Designing a minibinder against a Knr4/Smi1-like protein

An arginine on one of the target's helices stood out in a binding site otherwise rich in acidic residues and tyrosines. The target was a Knr4/Smi1-like domain-containing protein from Pseudomonadota, possibly just one domain of it, and the binder was a helical protein of 75 residues. All structures and binding effects here were model predictions, and experiments might show something different.

Target sequence: MKIKKEDLEKWETDEPDLMVDPFFLKKRIADVEKALLISLPDEYLDFIHLVGDQACSPRDELDNFIATYNGITRVVVMATLSSTDRVVNSTKLLQESVYDHRSLLPNGLIAIGSEYDDDGDAYIIYDVRPESTTYRNIFHWRYYADNLIAGDGLGLLALSLRDFLRKPALESEL

Starting binder: EKTRRERRREWREFMDAREDALGELKPLVRSFDDDGGDPAAFKEIEKALKSSPSPRVMAEIVALFRAFLAFREER

The two are predicted to dock like this:
């Protein structure tokens, strides 16, 4: 399903009037795919073109989401979706443990955004593995070496990026 | 007085700086570990980066560790 401007009504960018050459955006997307050895879904390409490869955040305190961990729901806060250069940087940082050289974030799971709360950092994880049963799903993932190893650290936020973009809510609505 | 958009941008820049500092730290930790150093010290450095009040302090923490490694190589 193609992402349209209306899907972004709950989101804002720093420079909403910025116009970016589509050829330049196509090159930035290709650089992500090369750097991370992935193929990006068409919906993500639509999103990057619509926001001009800017970081964006939920507007008007609409920053609450439901994450589902092993069938149990909880409310989480999401602060930002990242520009492509930050996606590459964050994903590469998360792929290997600082302490023991093991891979924490498998190839094809990419960090397209972040959140924080009193319990620490979390990332918005996008599954871009075409053969995965969770292809294009959006997950909540807390950044702790120990928690990442627990194997059940991916909380479902949405089945697709388009669905995710429509989910921001006030705390009182959830 | 700052707008809500300006505060969010500053927060993103702060978080990006922290990620960049961790990225600079990571190869230094691995070099230290490869030379027989104890990587447990980097848990404390990572905690310091995460509790840092500013990108300037984050950069100073990384620079201090670079200087420590350079000093160790000169003995």

That arginine, Arg86, formed salt bridges with Asp16, Glu19 and Asp20 in the binder's first helix. Earlier in this helix, Arg8 and Arg12 paired with target Asp63 and Asp14, and Trp11 rested against target Tyr116. Its far end passed target Leu93, Glu96 and Val98, while the second helix reached target Tyr99. All mutations were in the binder, and each mutant was built on and compared with the running best, initially the starting design.

The first mutant, Arg5 to Lys, Arg8 to Lys and Arg12 to Ala, was predicted to be severely damaging. It could not be placed reliably on the target. Both lysines preserved their charge, whereas alanine could not reproduce Arg12's salt bridge to target Asp14. That made position 12 a plausible, though unproven, cause.

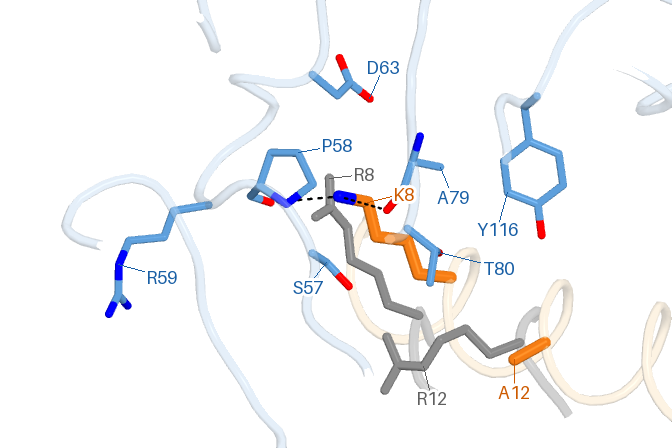
Arg8 to Lys and Arg12 to Ala near target Pro58, Asp63 and Thr80, with old side chains gray, new ones orange and target residues blue. Here and below, any dashes link polar atoms that lie close in one sampled model; the description keeps to bonds found in a majority of the models.

Arg8 to Pro, Arg12 to Glu and Lys43 to Ile together were strongly disfavored by the calculation. The binding arrangement was again uncertain. Proline tends to break a helix and could not pair with target Asp63, while glutamate would bring negative charge toward target Asp14. Either could have outweighed the change beside target Tyr99 at position 43.

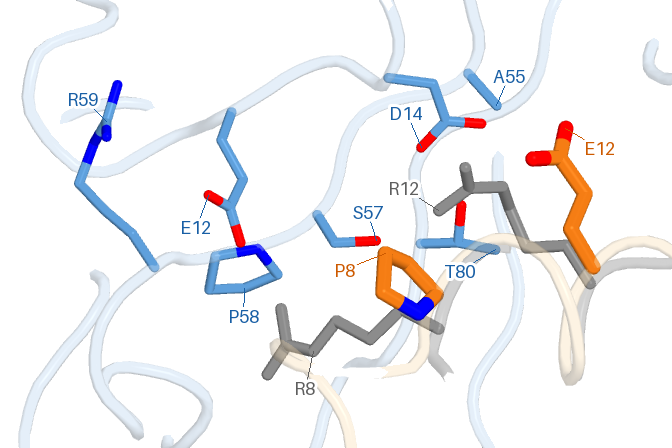
Arg8 to Pro and Arg12 to Glu, overlaid on the earlier design's pose, near target Asp14, Pro58 and Thr80.

Arg8 to Lys with Lys50 to Arg gave a better predicted binder. Lys8 kept the links to target Asp63 and the Pro58 backbone, adding a hydrogen bond to the Asp60 backbone and contact with Tyr116. In the second helix, Lys50 had only grazed target Asp121, but Arg50 lay against Tyr143 and Tyr144 and hydrogen-bonded to both. Arginine's flat, polar tip suits tyrosines, although either mutation could have supplied the gain. Both were carried forward.

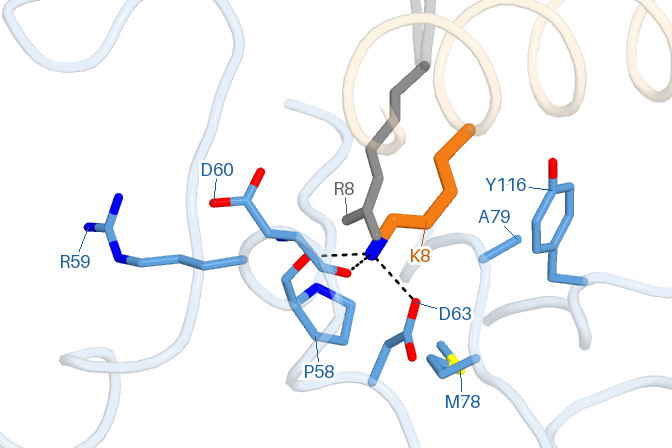
Arg8 to Lys beside target Pro58, Asp60, Asp63 and Tyr116.

Gly23 to Leu, Lys26 to Asn and Pro53 to Lys were predicted to be tolerated, with about no net change. Leu23 filled space against target Asn89 and Leu93. Asn26 touched target Val98 but gave up the salt bridge to Glu96, which binder Arg30 took over. Lys53, in a loop, hardly reached the target. Gains and losses may have cancelled, and the running best was unchanged.

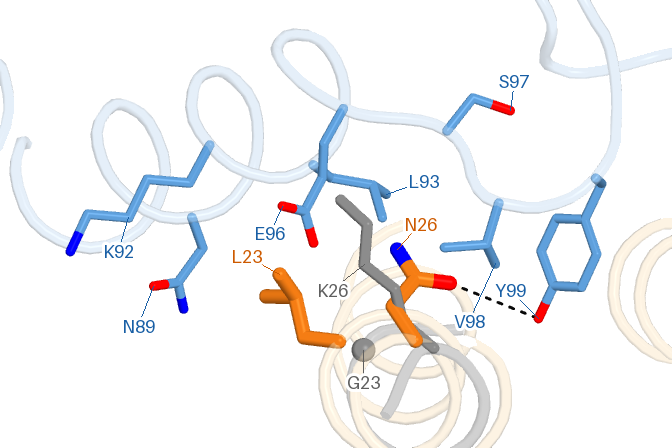
Lys26 to Asn and Gly23 to Leu near target Asn89, Leu93, Glu96 and Val98.

Combining Arg7 to Tyr, Phe42 to Met and Arg50 to His produced a much poorer predicted binder. Tyr7 gained contact with target Tyr116, but Met42 lost the phenylalanine's contact with Tyr99. The shorter His50 made neither of arginine's hydrogen bonds to target Tyr143 and Tyr144. A loosened second helix was the likely cost.

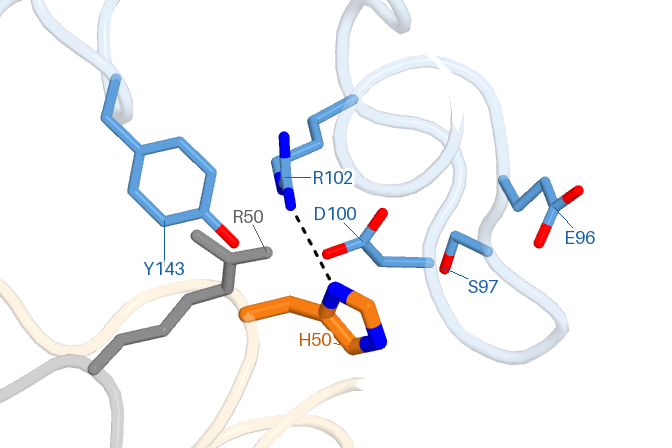
Arg50 to His, with the old binder overlaid on the new pose, near target Ser97 and Tyr143.

Gly23 to Leu and Lys26 to Asn, this time with Val29 to Ala, were predicted to be highly advantageous. Where glycine had offered almost nothing, Leu23 nestled against target Asn89, Lys92 and Leu93. Asn26 lost the salt bridge to target Glu96, and Ala29 retained valine's contacts with Val98 and Tyr99. Binder Lys8 and Trp11 also gained contact with target Ala79. Since the same mutations at 23 and 26 had been neutral alongside Lys53, the smaller Ala29 may have let the helix settle better, or Lys53 may have masked a benefit. This mutant became the running best.

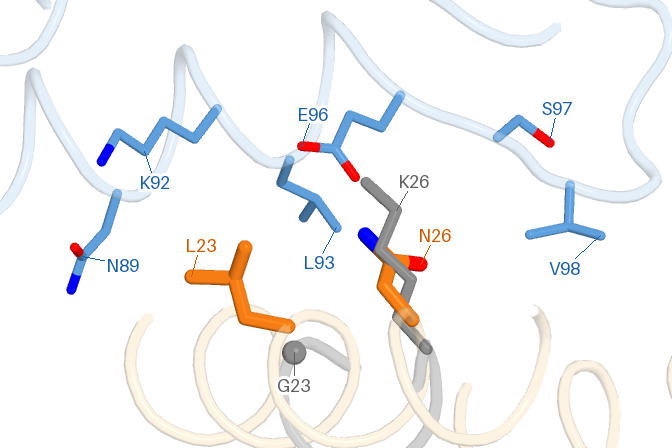
Lys26 to Asn and Gly23 to Leu beside target Asn89, Lys92, Leu93 and Glu96.

The calculation strongly disfavored Glu19 to Lys, Ala29 to Pro and Arg30 to Glu as a set. No dependable complex emerged. Glu19 had paired with target Arg86, and Arg30 with target Glu96, so both reversals would replace attraction with repulsion. A proline within the first helix was a further possible liability.

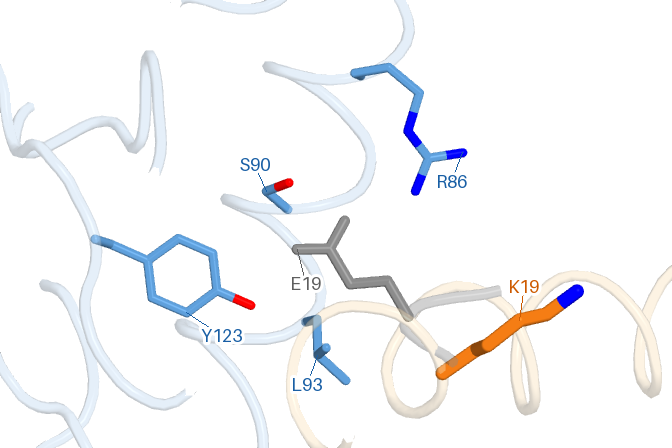
Glu19 to Lys, overlaid on the earlier design's pose, near target Arg86, Ser90 and Tyr123.

Arg9 to Gln, Met15 to Lys and Glu46 to Leu made a far poorer predicted binder. Lys15 actually touched more of the target than methionine had, adding Ser114, Tyr123 and a hydrogen bond to the Gly120 backbone. However, neutral Gln9 lost the salt bridge to target Asp14, and Leu46 could not hydrogen-bond to Tyr144. Those losses, or the cost of enclosing lysine's charge, may have dominated.

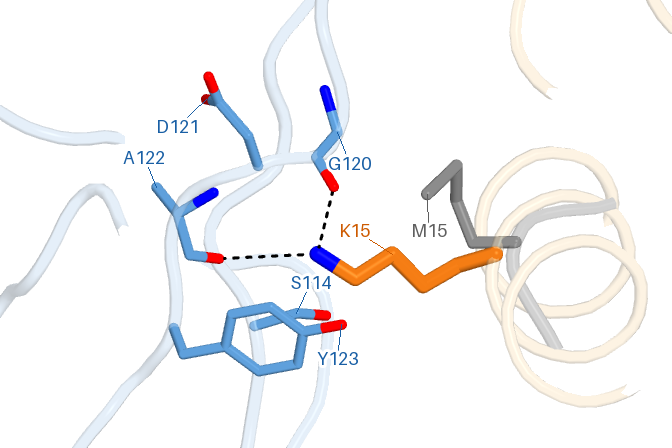
Arg9's fellow mutation Met15 to Lys among target Ser114, Gly120 and Tyr123.

Arg4 to Pro with Glu19 to Gln was predicted to be very damaging. Pro4 gave up the salt bridge to target Asp63 and most contact with Asp60 and Glu61. Gln19 still hydrogen-bonded to target Arg86 and Ser90, but lost the charge pairing and the bond to Tyr123. Matching glutamate's shape may not have been enough, though the proline could also have been responsible.

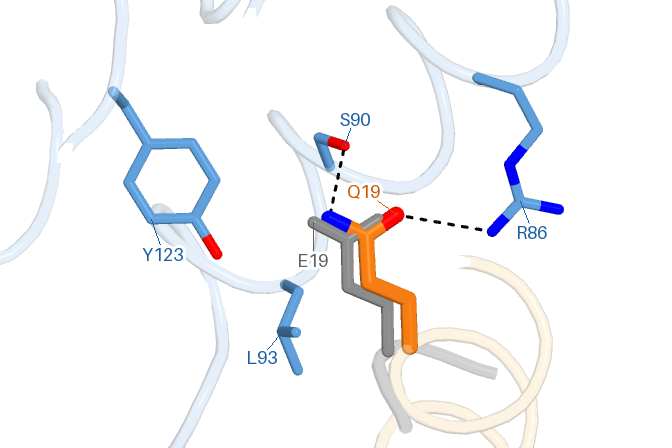
Glu19 to Gln facing target Arg86, Ser90 and Tyr123.

The mutant carrying Trp11 to Phe and Pro39 to Arg was heavily disfavored by the calculation. Tryptophan had spanned target Ala79, Ser114, Glu115 and Tyr116 and donated a hydrogen bond to the Asp117 backbone. Phenylalanine, smaller and lacking a ring NH, touched only Tyr116 and Asp118. Arg39 traded contact with target Tyr99 for a salt bridge to Asp100, apparently without making up the difference.

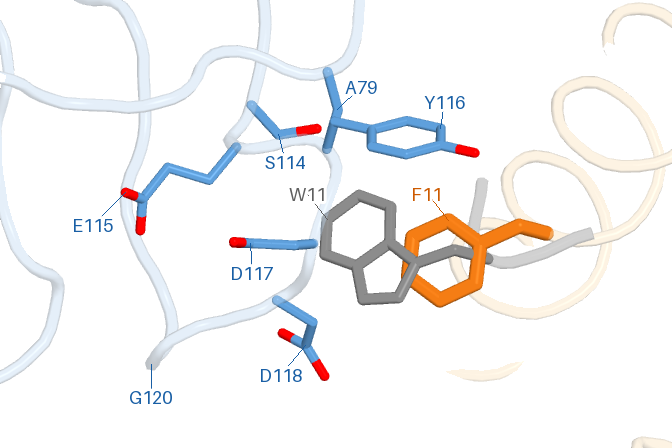
Trp11 to Phe near target Ala79, Tyr116, Asp117 and Asp118.

Trp11 to Phe, Arg12 to Ile and Lys43 to Glu yielded a poorer predicted binder. Here Phe11 kept much of tryptophan's footprint, but still lacked its hydrogen bond. Ile12 sat against target Ala79 and Thr80, losing the hydrogen bond to Ser114 while removing a positive charge close to Arg86. Glu43 gained contact with target Tyr99. The missing hydrogen bonds could explain the decline.

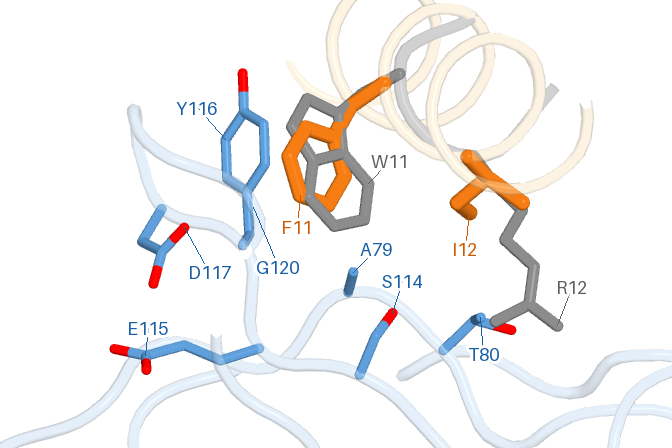
Trp11 to Phe and Arg12 to Ile near target Ala79, Thr80, Ser114 and Tyr116.

Arg7 to Ser paired with Pro39 to Arg was predicted to be highly damaging. Position 7 only brushed target Tyr116 before and after. Arg39 left target Tyr99 and hydrogen-bonded to the Val98 backbone. These modest contact changes did not explain so large a drop, though proline may have helped shape the start of the second helix.

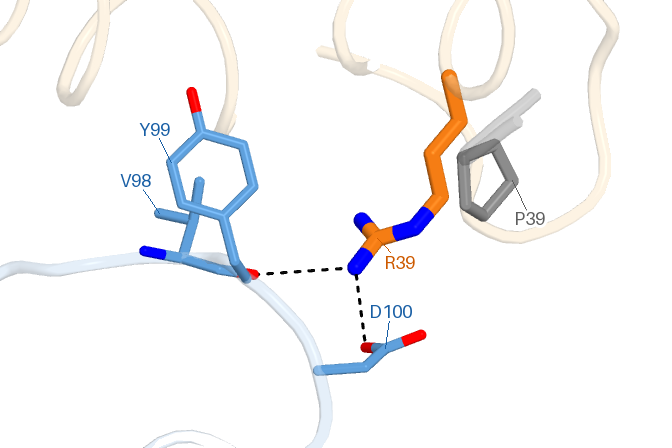
Pro39 to Arg beside target Val98, Tyr99 and Asp100.

With Asp20 to Asn, Arg30 to Ser and Arg50 to Met, the mutant was a much poorer predicted binder. Asn20 reduced the salt bridge with target Arg86 to a hydrogen bond and lost Asn89. Ser30 no longer reached target Glu96. Met50 still lay against target Tyr144 but made no hydrogen bond to either tyrosine. Every mutation removed a charge, and their costs could not be separated.

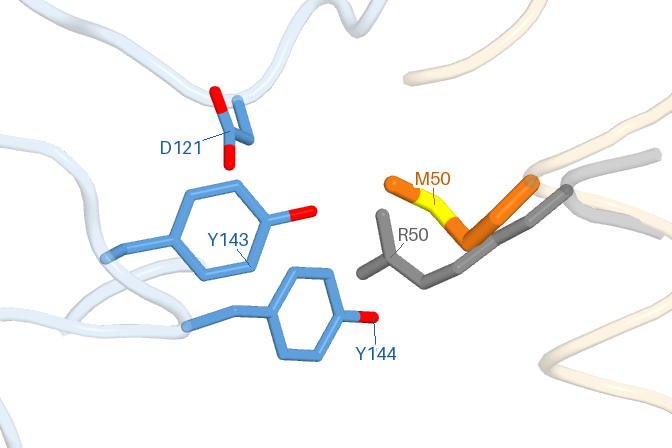
Arg50 to Met near target Asp121, Tyr143 and Tyr144.

Glu19 to Val with Pro39 to Arg was disfavored by the calculation. Val19 touched target Asn89 and Leu93 but had no polar group for Arg86, Ser90 or Tyr123, and Arg39 found no stable partner. The decline was milder than in the other mutants containing Arg39, a difference the contacts did not explain.

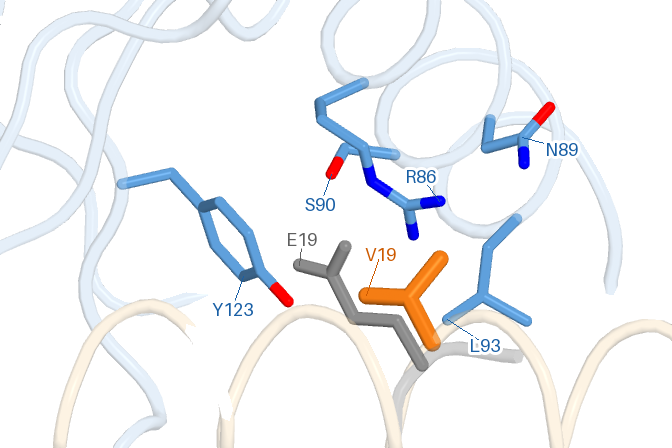
Glu19 to Val among target Arg86, Asn89, Ser90 and Leu93.

Arg30 to Glu and Phe32 to Met were together predicted to be severely damaging. Glu30 lost the salt bridge to target Glu96 and shared that residue's charge, making it the more obvious suspect. Phe32 had only skimmed target Tyr99, although replacing it might have disturbed the binder's own fold.

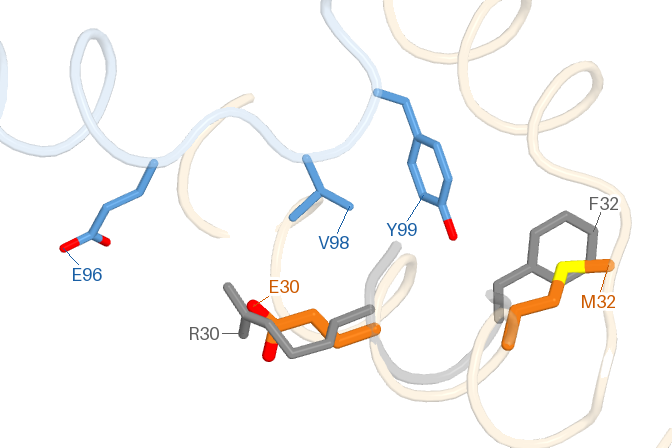
Arg30 to Glu and Phe32 to Met near target Glu96, Val98 and Tyr99.

A far poorer predicted binder resulted from Glu19 to Lys with Asp33 to Met. Lys19 lay against target Leu93 and Tyr123 but made none of glutamate's polar bonds, and its charge was presumably unwelcome near Arg86. Met33 kept contact with target Val98 while losing Tyr99, including a hydrogen bond made through the binder's backbone.

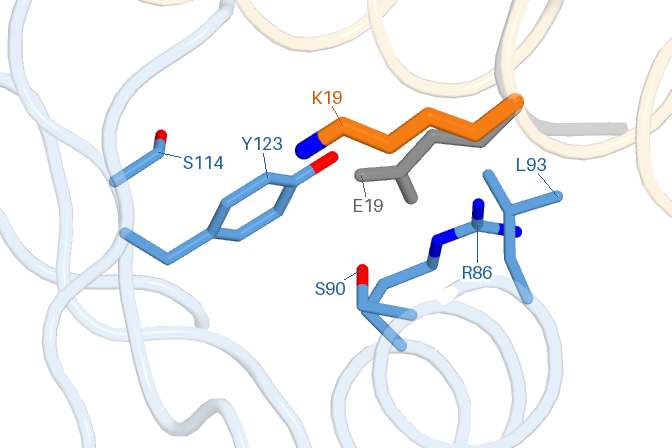
Glu19 to Lys near target Arg86, Ser90, Leu93 and Tyr123.

Arg4 to Tyr, Arg9 to Leu and Met15 to Ala were strongly disfavored by the calculation. Tyr4 offered target Asp63 a hydrogen bond in place of a salt bridge, and Leu9 could not pair with Asp14. Ala15 touched target Tyr116 instead of Gly120. Binder Lys8 also lost its salt bridge to Asp63, suggesting a weaker hold on the acidic loops.

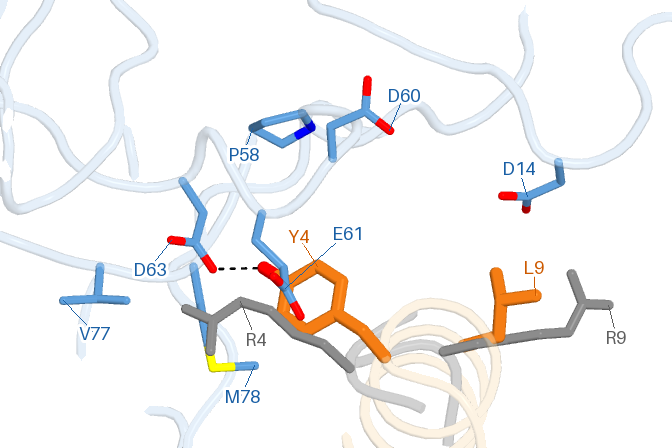
Arg4 to Tyr and Arg9 to Leu near target Asp14, Asp60, Glu61 and Asp63.

The best design overall carried Arg8 to Lys, Gly23 to Leu, Lys26 to Asn, Val29 to Ala and Lys50 to Arg. It was a far better predicted binder than the start, with a confidently modelled interface.

Final binder: EKTRRERKREWREFMDAREDALLELNPLARSFDDDGGDPAAFKEIEKALRSSPSPRVMAEIVALFRAFLAFREER

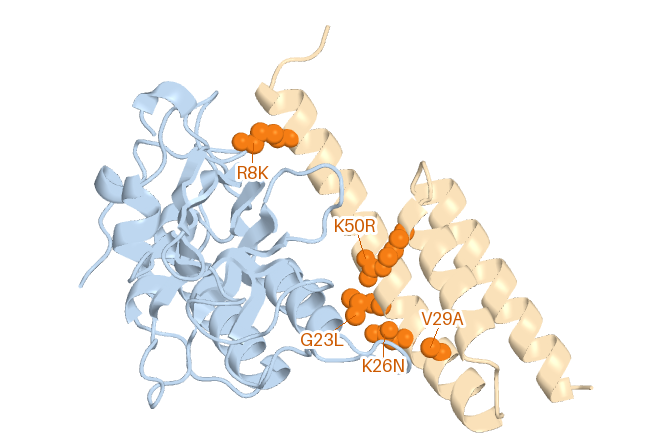
The final complex, with the target pale blue, the binder pale orange and side chains that differ from the start shown as orange spheres.

Since mutations always came in groups, the preferences at single positions remained inferences. The predictions favored a first helix with charges complementing the target's: basic residues at binder positions 4, 5, 8 and 9 for target Glu12, Asp14 and Asp63, acidic ones at 16, 19 and 20 around target Arg86, and arginine at 30 for target Glu96. Between the charges, they favored tryptophan at 11 beside target Tyr116, a hydrogen-bonding arginine at 12, and leucine at 23 against target Leu93, combined with Asn26 and a small Ala29. On the second helix, they favored Pro39 and Phe42 against target Tyr99, Glu46 for Tyr144, and arginine at 50 for Tyr143 and Tyr144. The changes to avoid, by these predictions, were neutralizing or reversing paired charges, introducing proline into the first helix, shrinking Trp11, replacing Pro39 with arginine, and trading polar bonds for contact alone.